# Mutations in a minibinder against a bacterial DUF3775 protein

The target was a bacterial DUF3775 domain-containing protein, and the sequence used may represent only one domain of it.

Target sequence: MENMIELSKKTSDKIKLLFGNDEKQEVEDLLKIECGDNIPFCENRDQYGMERIRFAVLKLSEGNIGKLVEAIELAQIDWRDLLVAAGFGDDVEAHNKWKP

The site was mostly helical, with acidic side chains interspersed among hydrophobic ones. A 93-residue minibinder faced it with helix 2, helix 3 and the following loop.

Starting binder sequence: MTYEEALSFVEDLLKNVTDGDEAWEKIKARKDDFFEFLGESFPNAKDLLKASRESGKIEFLRPPSGGGSVSLEEAREILRSFRKLLEAVKKLQ

Computed backbone of the complex, before any changes:
């Protein structure tokens, strides 16, 4: 709750590319609150792992709030399935190659 | 898509479809319209997330089970979740 994992600059930049100016703050806040230290895993609380999960959520959202919410829900239920769905499952660097 | 169109789609499929793959194809064909409708129907994404979790299983992003096949019961569960989300939208109106 209090110790939120901050958005990386790359994550903030992706949000700006995918969502309108009137949506960006809400998306940033939602990722920090709902796609952060509340994701059930043991090793993805660091900045790199969290960026990977957040990139997967953003990719699956396709710039749409409804899809964003569904992707966040999947992250909370099974972040491994989320990564597979985004095409990031087999390569820990794949999210760095994704361009929105 | 309007609320009435979304409800009619869900109710018709729940009532009439007898094949999971057929139902899933129809759901997939309307998926983007549904997401757009849901995103527009709630005052913010946090309220949509809460309603979605309370409605049960939201499976738009998961691949179909069994080598790409969707059982009739899986399709009905997806549709029942949509109906619950529509109930939440109605309460906002």
């Amino acid at each position: 709750m209090e110790n939120m994992i901050e958005l990386s600059k790359k994550t903030s930049d992706k949000i700006k590319l995918l969502f309108g100016n009137d949506e960006k703050q809400e998306v940033e806040d939602l990722l920090k609150i709902e796609c952060g230290d509340n994701i059930p895993f043991c090793e993805n609380r660091d900045q790199y792992g969290m960026e990977r999960i957040r990139f997967a959520v953003l990719k699956l959202s396709e710039g749409n709030i409804g899809k964003l919410v569904e992707a966040i829900e999947l992250a909370q239920i099974d972040w491994r399935d989320l990564l597979v769905a985004a095409g990031f499952g087999d390569d820990v660097e794949a999210h760095n190659k994704w361009k929105p | 898509m309007t609320y009435e169109e979304a409800l009619s789609f869900v109710e018709d499929l729940l009532k009439n479809v007898t094949d999971g793959d057929e139902a899933w194809e129809k759901i997939k064909a309307r998926k983007d319209d549904f997401f757009e409708f849901l995103g527009e129907s709630f005052p913010n994404a946090k309220d949509l997330l809460k309603a979605s979790r309370e409605s049960g299983k939201i499976e738009f992003l998961r691949p179909p089970s069994g080598g790409g096949s969707v059982s009739l019961e899986e399709a009905r569960e997806i549709l029942r979740s949509f109906r619950k989300l529509l109930e939440a939208v109605k309460k906002l109106q």

All structures and outcomes here came from computation, and no affinity was measured. Each step made one mutation in the incumbent, the best design up to that point, and was compared with it.

## Helix 3 and the adjoining loop

Step 1 introduced L48E, and its predicted binding was judged far worse than the incumbent's. Binder L48, in helix 3, had packed against target V69, whereas the glutamate variant could not be placed with confidence. A charged group was probably a poor partner for this hydrophobic side chain.

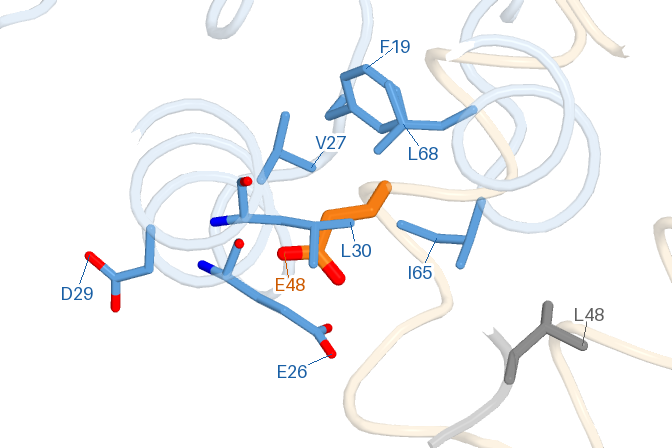
L48E overlaid on the earlier pose near target E26, L30 and I65, with the old side chain gray, the new one orange and target residues blue. Only one of the repeated predictions is pictured each time, with dashes for its possible hydrogen bonds; the discussion ignores those that don't recur across predictions.

In step 2, the R62M variant was predicted to bind about as tightly as the incumbent. Binder R62, in the loop, had rested against target L74, while methionine made no consistent contact. The arginine apparently contributed little in this pose, and the starting design was retained.

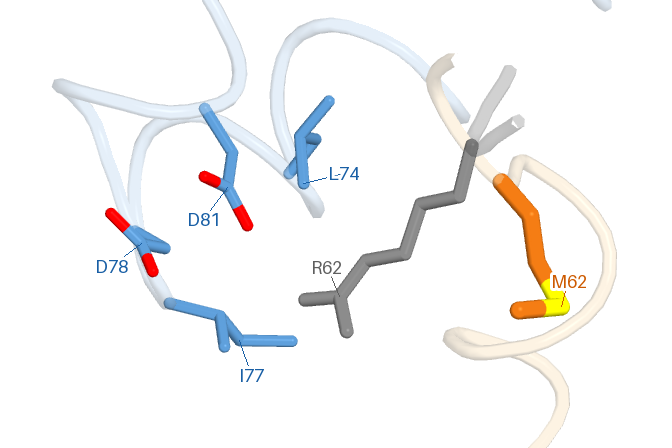
R62M with target L74, I77, D78 and D81.

Versus the incumbent, R53A in step 3 was predicted to bind far worse. Binder R53, in helix 3, had formed a backbone hydrogen bond with target E73 and a hydrogen bond with Q76. With alanine, no reliable complex emerged, suggesting that the long, positively charged side chain helped position the helix on this acidic surface.

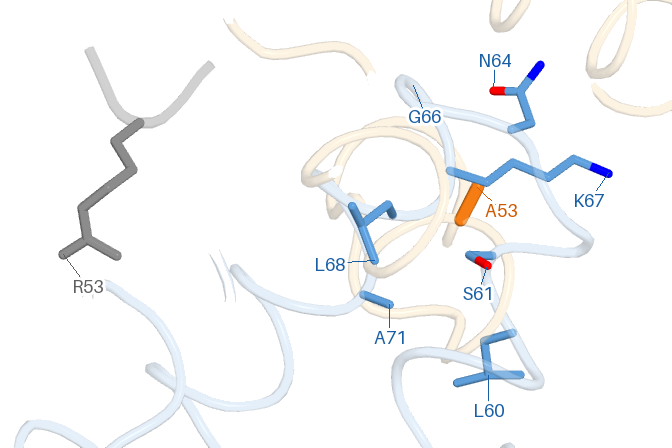
R53A overlaid on the earlier pose, with target L60, N64, K67 and A71.

In step 4, the A45V variant's modelled hold on the target was far looser. Binder A45, in helix 3, had lain against target E26 and made a backbone hydrogen bond with it. Valine left the binding position uncertain, perhaps because its branched side chain crowded so close an approach.

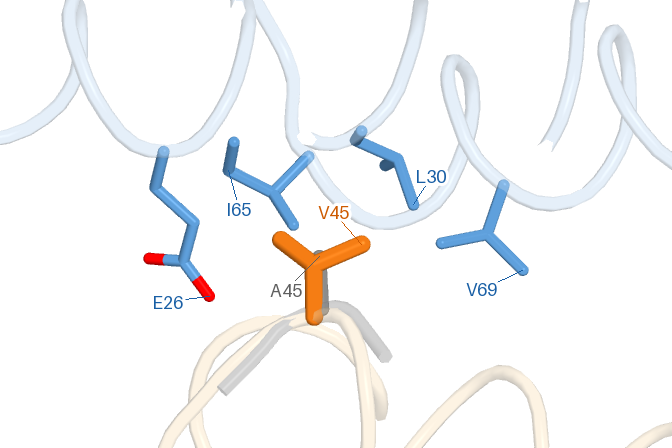
A45V with target E26, L30, I65 and V69.

## Helix 2 and the start of helix 3

G39E, in step 5, was strongly unfavorable for predicted binding. Binder G39, in helix 2, had only grazed target G66, and the glutamate variant had no dependable placement. Such a faint contact explained little, although there may have been no room for a long, charged side chain.

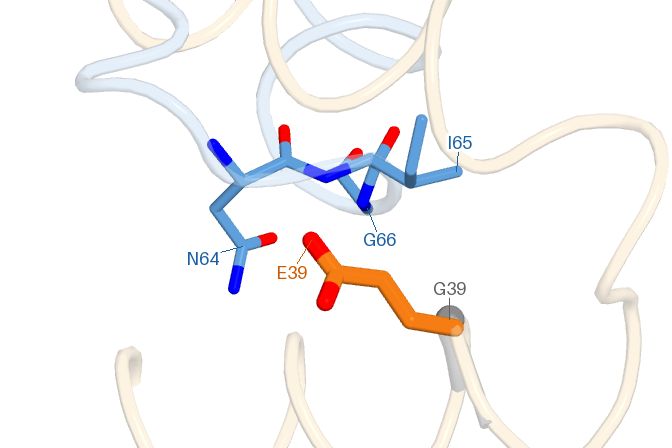
G39E overlaid on the earlier pose, with target N64, I65 and G66.

With F35Q in step 6, contact with the target was expected to weaken greatly. Binder F35, in helix 2, had packed against target G66, K67 and E70, but the glutamine variant did not settle into a clear pose. A fairly long polar side chain may have fitted this spot poorly. The starting design remained the incumbent.

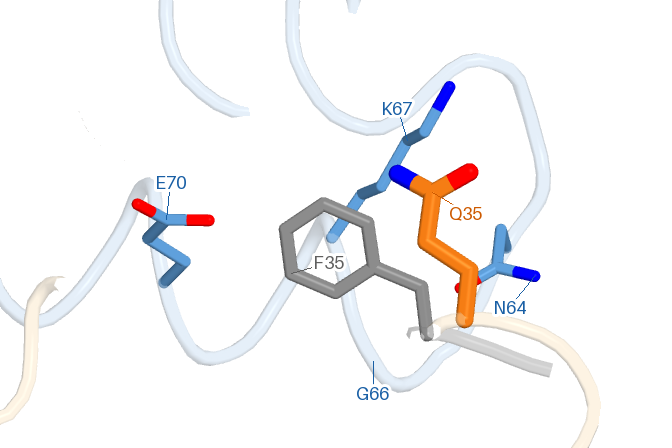
F35Q overlaid on the earlier pose, with target G66, K67 and E70.

Step 7 introduced K46L, and its predicted binding was judged better. Binder K46, in helix 3, had brushed target E26 and L30, and leucine kept these light contacts while also reaching E34. Elsewhere, binder K31 gained a salt bridge with target E70, and binder D32 packed against K67 but also came near the like-charged E70. The backbone hydrogen bond between binder F60 and target E70 disappeared.

Leucine plausibly suited target L30 better than lysine had, though the local contact was so light that the wider adjustment may have mattered as much. K46L was carried forward.

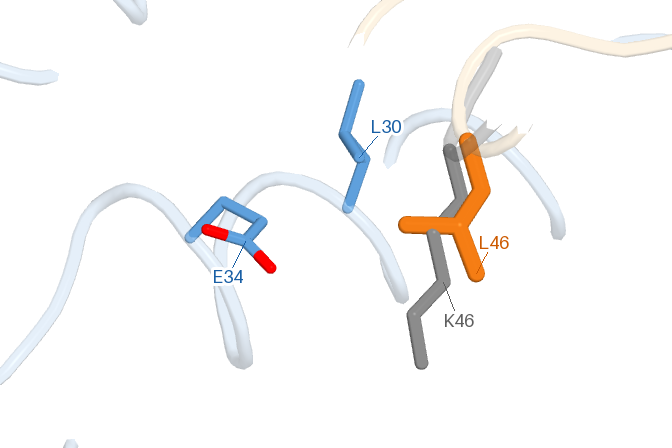
K46L with target L30 and E34.

## The loop and helix 2

In step 8, the E59S variant was predicted to bind less tightly than the incumbent. Binder E59, in the loop, had packed against target I77, whereas serine hydrogen-bonded to E70. Binder K31 lost its salt bridge with target E70, and binder D32 moved away from K67 and E70. The new hydrogen bond apparently did not compensate for the lost packing and charge pairing.

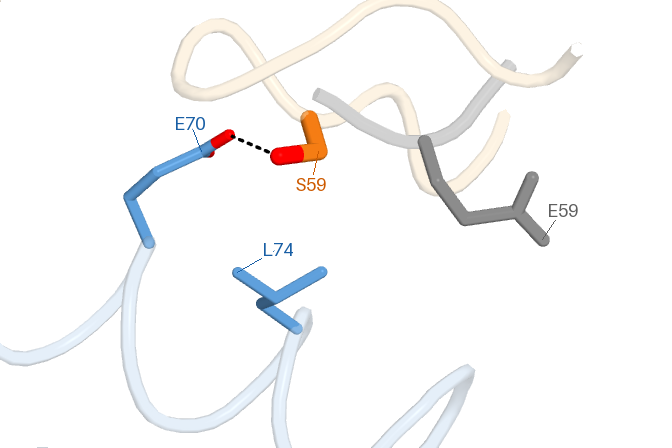
E59S with target E70 and L74, the old binder overlaid on the new pose.

Versus the incumbent, F35A in step 9 was predicted to bind better. Binder F35 had by then been lying against target G66 and E70, and alanine packed against K67 instead. In addition, binder L46 now packed on target L30, binder K57 formed a salt bridge with E70, and binder I58 met I77.

Removing the ring may have let the binder seat more closely. Glutamine, longer and more polar than alanine, might not have allowed this, although it had been tested before K46L was present. The design with K46L and F35A became the incumbent.

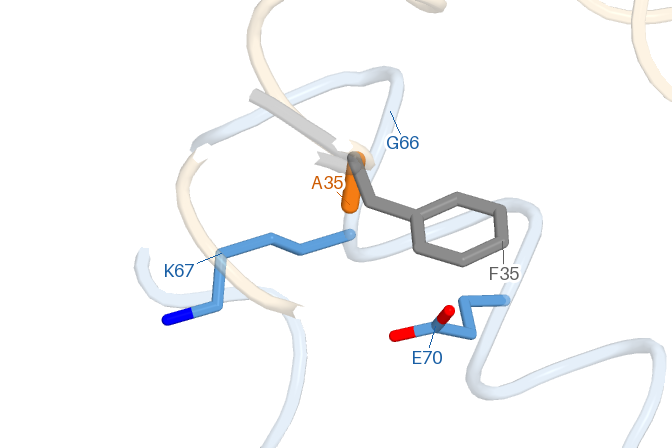
F35A with target G66, K67 and E70.

In step 10, the L61Q variant's modelled hold was far looser. Binder L61, in the loop, had packed against target E70, E73 and I77, while glutamine made only glancing contact with target L60 and L74. Binder K31 and D32 drew away from target E70, breaking the K31 salt bridge, and binder E36 lost its packing on K67. Leucine therefore seemed to provide a nonpolar anchor whose loss was felt as far away as helix 2.

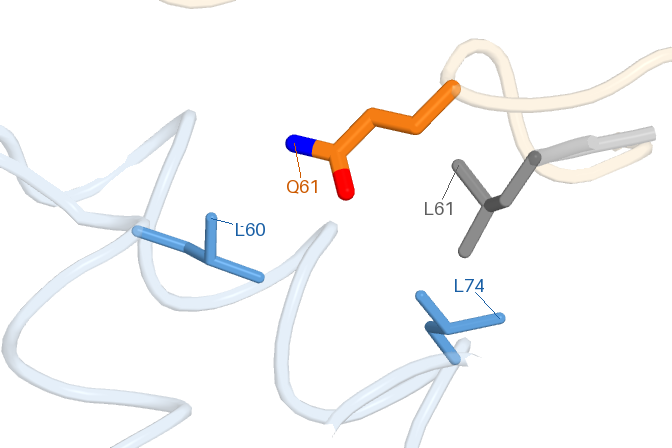
L61Q with target L60 and L74, the old binder overlaid on the new pose.

## Helix 3 opposite target V69 and E34

L49Q, in step 11, was strongly unfavorable for predicted binding. Binder L49 had packed against target E34 and V69, and with glutamine no convincing complex was obtained. An amide probably could not replace leucine's hydrophobic contact with the valine.

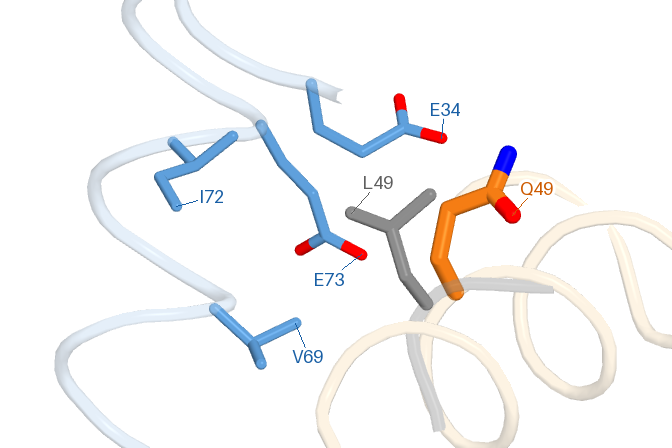
L49Q overlaid on the earlier pose, with target E34, V69, I72 and E73.

With L48H in step 12, contact with the target was expected to weaken sharply. Binder L48 had still been resting on target V69, and the histidine variant's position was unresolved. Together with L48E, this suggested a need for nonpolar packing that neither a carboxylate nor a polar ring could supply.

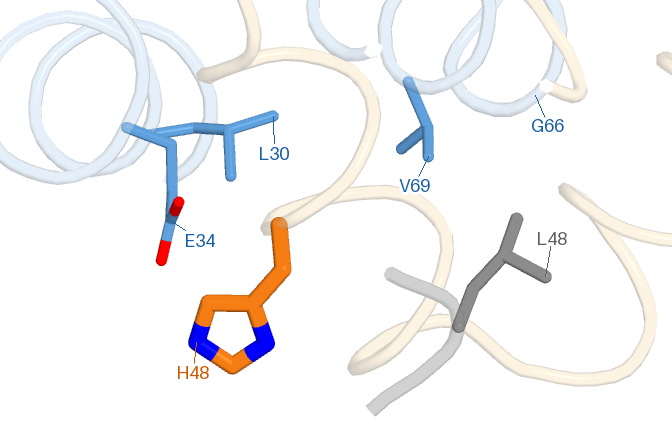
L48H overlaid on the earlier pose, with target L30, E34, G66 and V69.

Step 13 introduced R53E, and its predicted binding was judged far worse. In the incumbent, binder R53 formed a salt bridge with target E34 and a hydrogen bond with Q76. The glutamate variant could not be placed reliably. Charge reversal would have set two acids together, but alanine had also fared badly, so losing the arginine was probably damaging in itself.

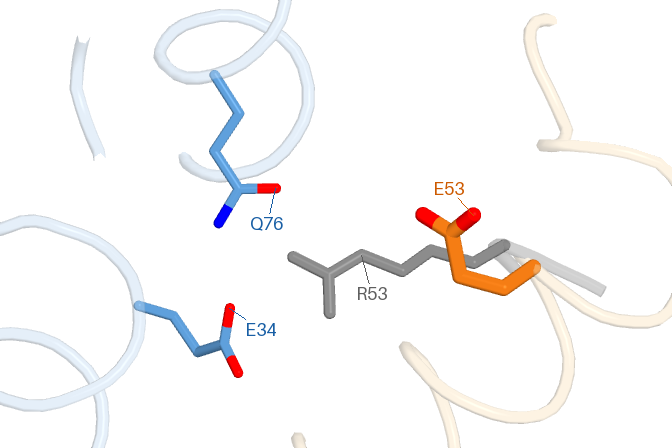
R53E overlaid on the earlier pose, with target E34 and Q76.

## The loop and helix 3 around target E73

In step 14, the L61F variant was predicted to bind far less tightly. Leucine's packing against target E70, E73 and I77 gave way to an uncertain pose. Since both glutamine and phenylalanine had fared poorly, binder position 61 appeared to depend on shape as well as hydrophobicity.

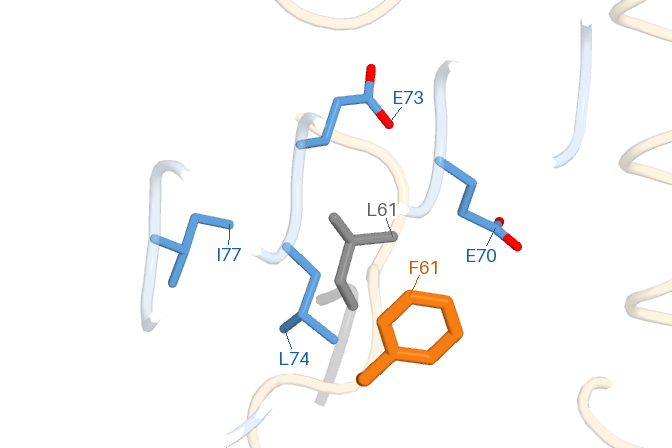
L61F overlaid on the earlier pose, with target E70, E73, L74 and I77.

Step 15 repeated R62M, which was predicted to bind far worse than the current incumbent. Binder R62 now packed against target D78 and formed a salt bridge with it, and the methionine variant yielded no trustworthy pose. The same mutation had been neutral in step 2, when the arginine lay against target L74. Its charge apparently became important once it had an acidic partner.

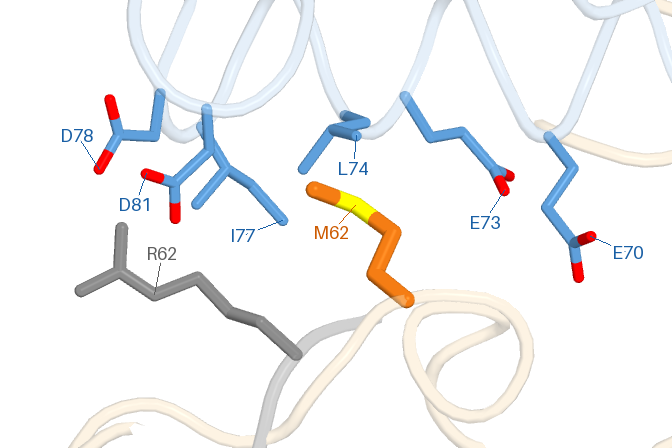
R62M overlaid on the earlier pose, with target L74, I77, D78 and D81.

In step 16, the L49Y variant's modelled hold was far looser. Binder L49 had fitted against target E34 and V69, but tyrosine left the complex poorly defined. The large, hydroxyl-bearing ring may have been too bulky, and, like glutamine, it brought a polar group to a site that seemed to prefer an aliphatic side chain.

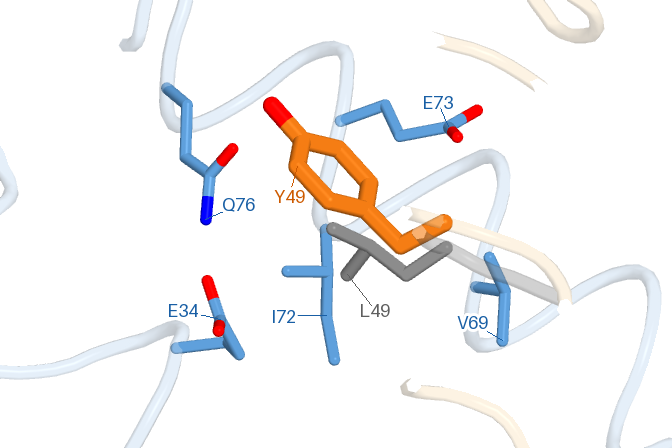
L49Y overlaid on the earlier pose, with target E34, V69, I72 and Q76.

K57S, in step 17, was strongly unfavorable for predicted binding. Binder K57, in the loop, had formed salt bridges with target E70 and E73, and the serine variant had no well-supported placement. Short and uncharged, serine presumably could not span these acids or offset their charge.

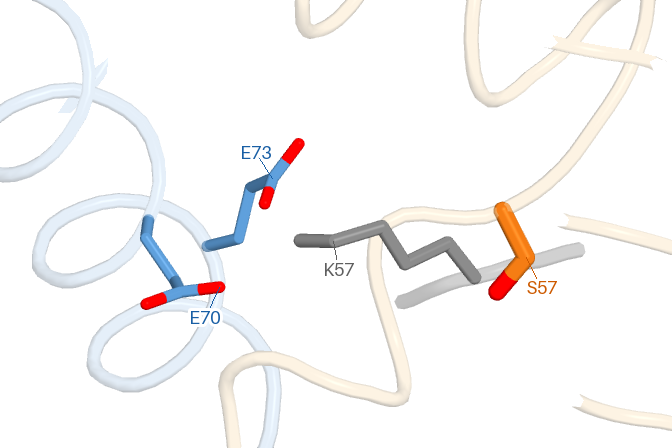
K57S overlaid on the earlier pose, with target E70 and E73.

## The complete interface

The best design overall carried K46L and F35A. Its predicted binding was far better than that of the starting design, and its interface was modelled with confidence.

Final binder sequence: MTYEEALSFVEDLLKNVTDGDEAWEKIKARKDDFAEFLGESFPNALDLLKASRESGKIEFLRPPSGGGSVSLEEAREILRSFRKLLEAVKKLQ

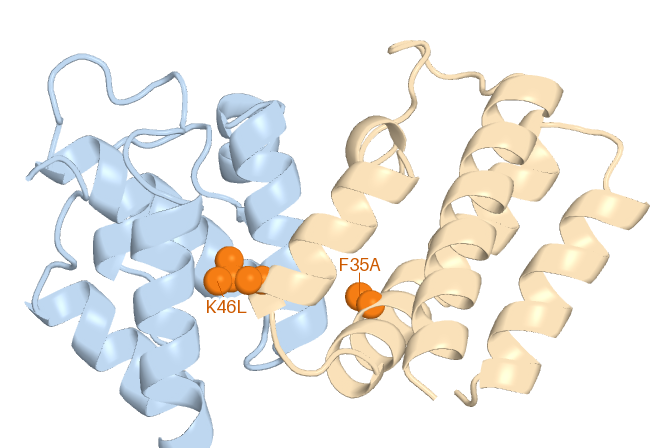
The final complex, with the target pale blue, the binder pale orange and side chains that differ from the start shown as orange spheres.

The predictions favored aliphatic packing combined with positive charges directed at the target's acids. Leucine suited binder positions 48 and 49 against target V69, position 46 beside L30, and position 61 against E70, E73 and I77. Long basic side chains were favored at binder R53, facing target E34 and Q76, at K57, facing E70 and E73, and at R62 once it reached D78. Binder K31 also paired with target E70, though it was never mutated.

Small residues were preferred at close approaches: alanine at binder positions 35 and 45, and glycine at 39. The predictions argued against polar or aromatic replacements for binder L48, L49 and L61, extra bulk at 39 or 45, serine in place of E59, and removal of the positive charges at 53, 57 and 62 in the final pose.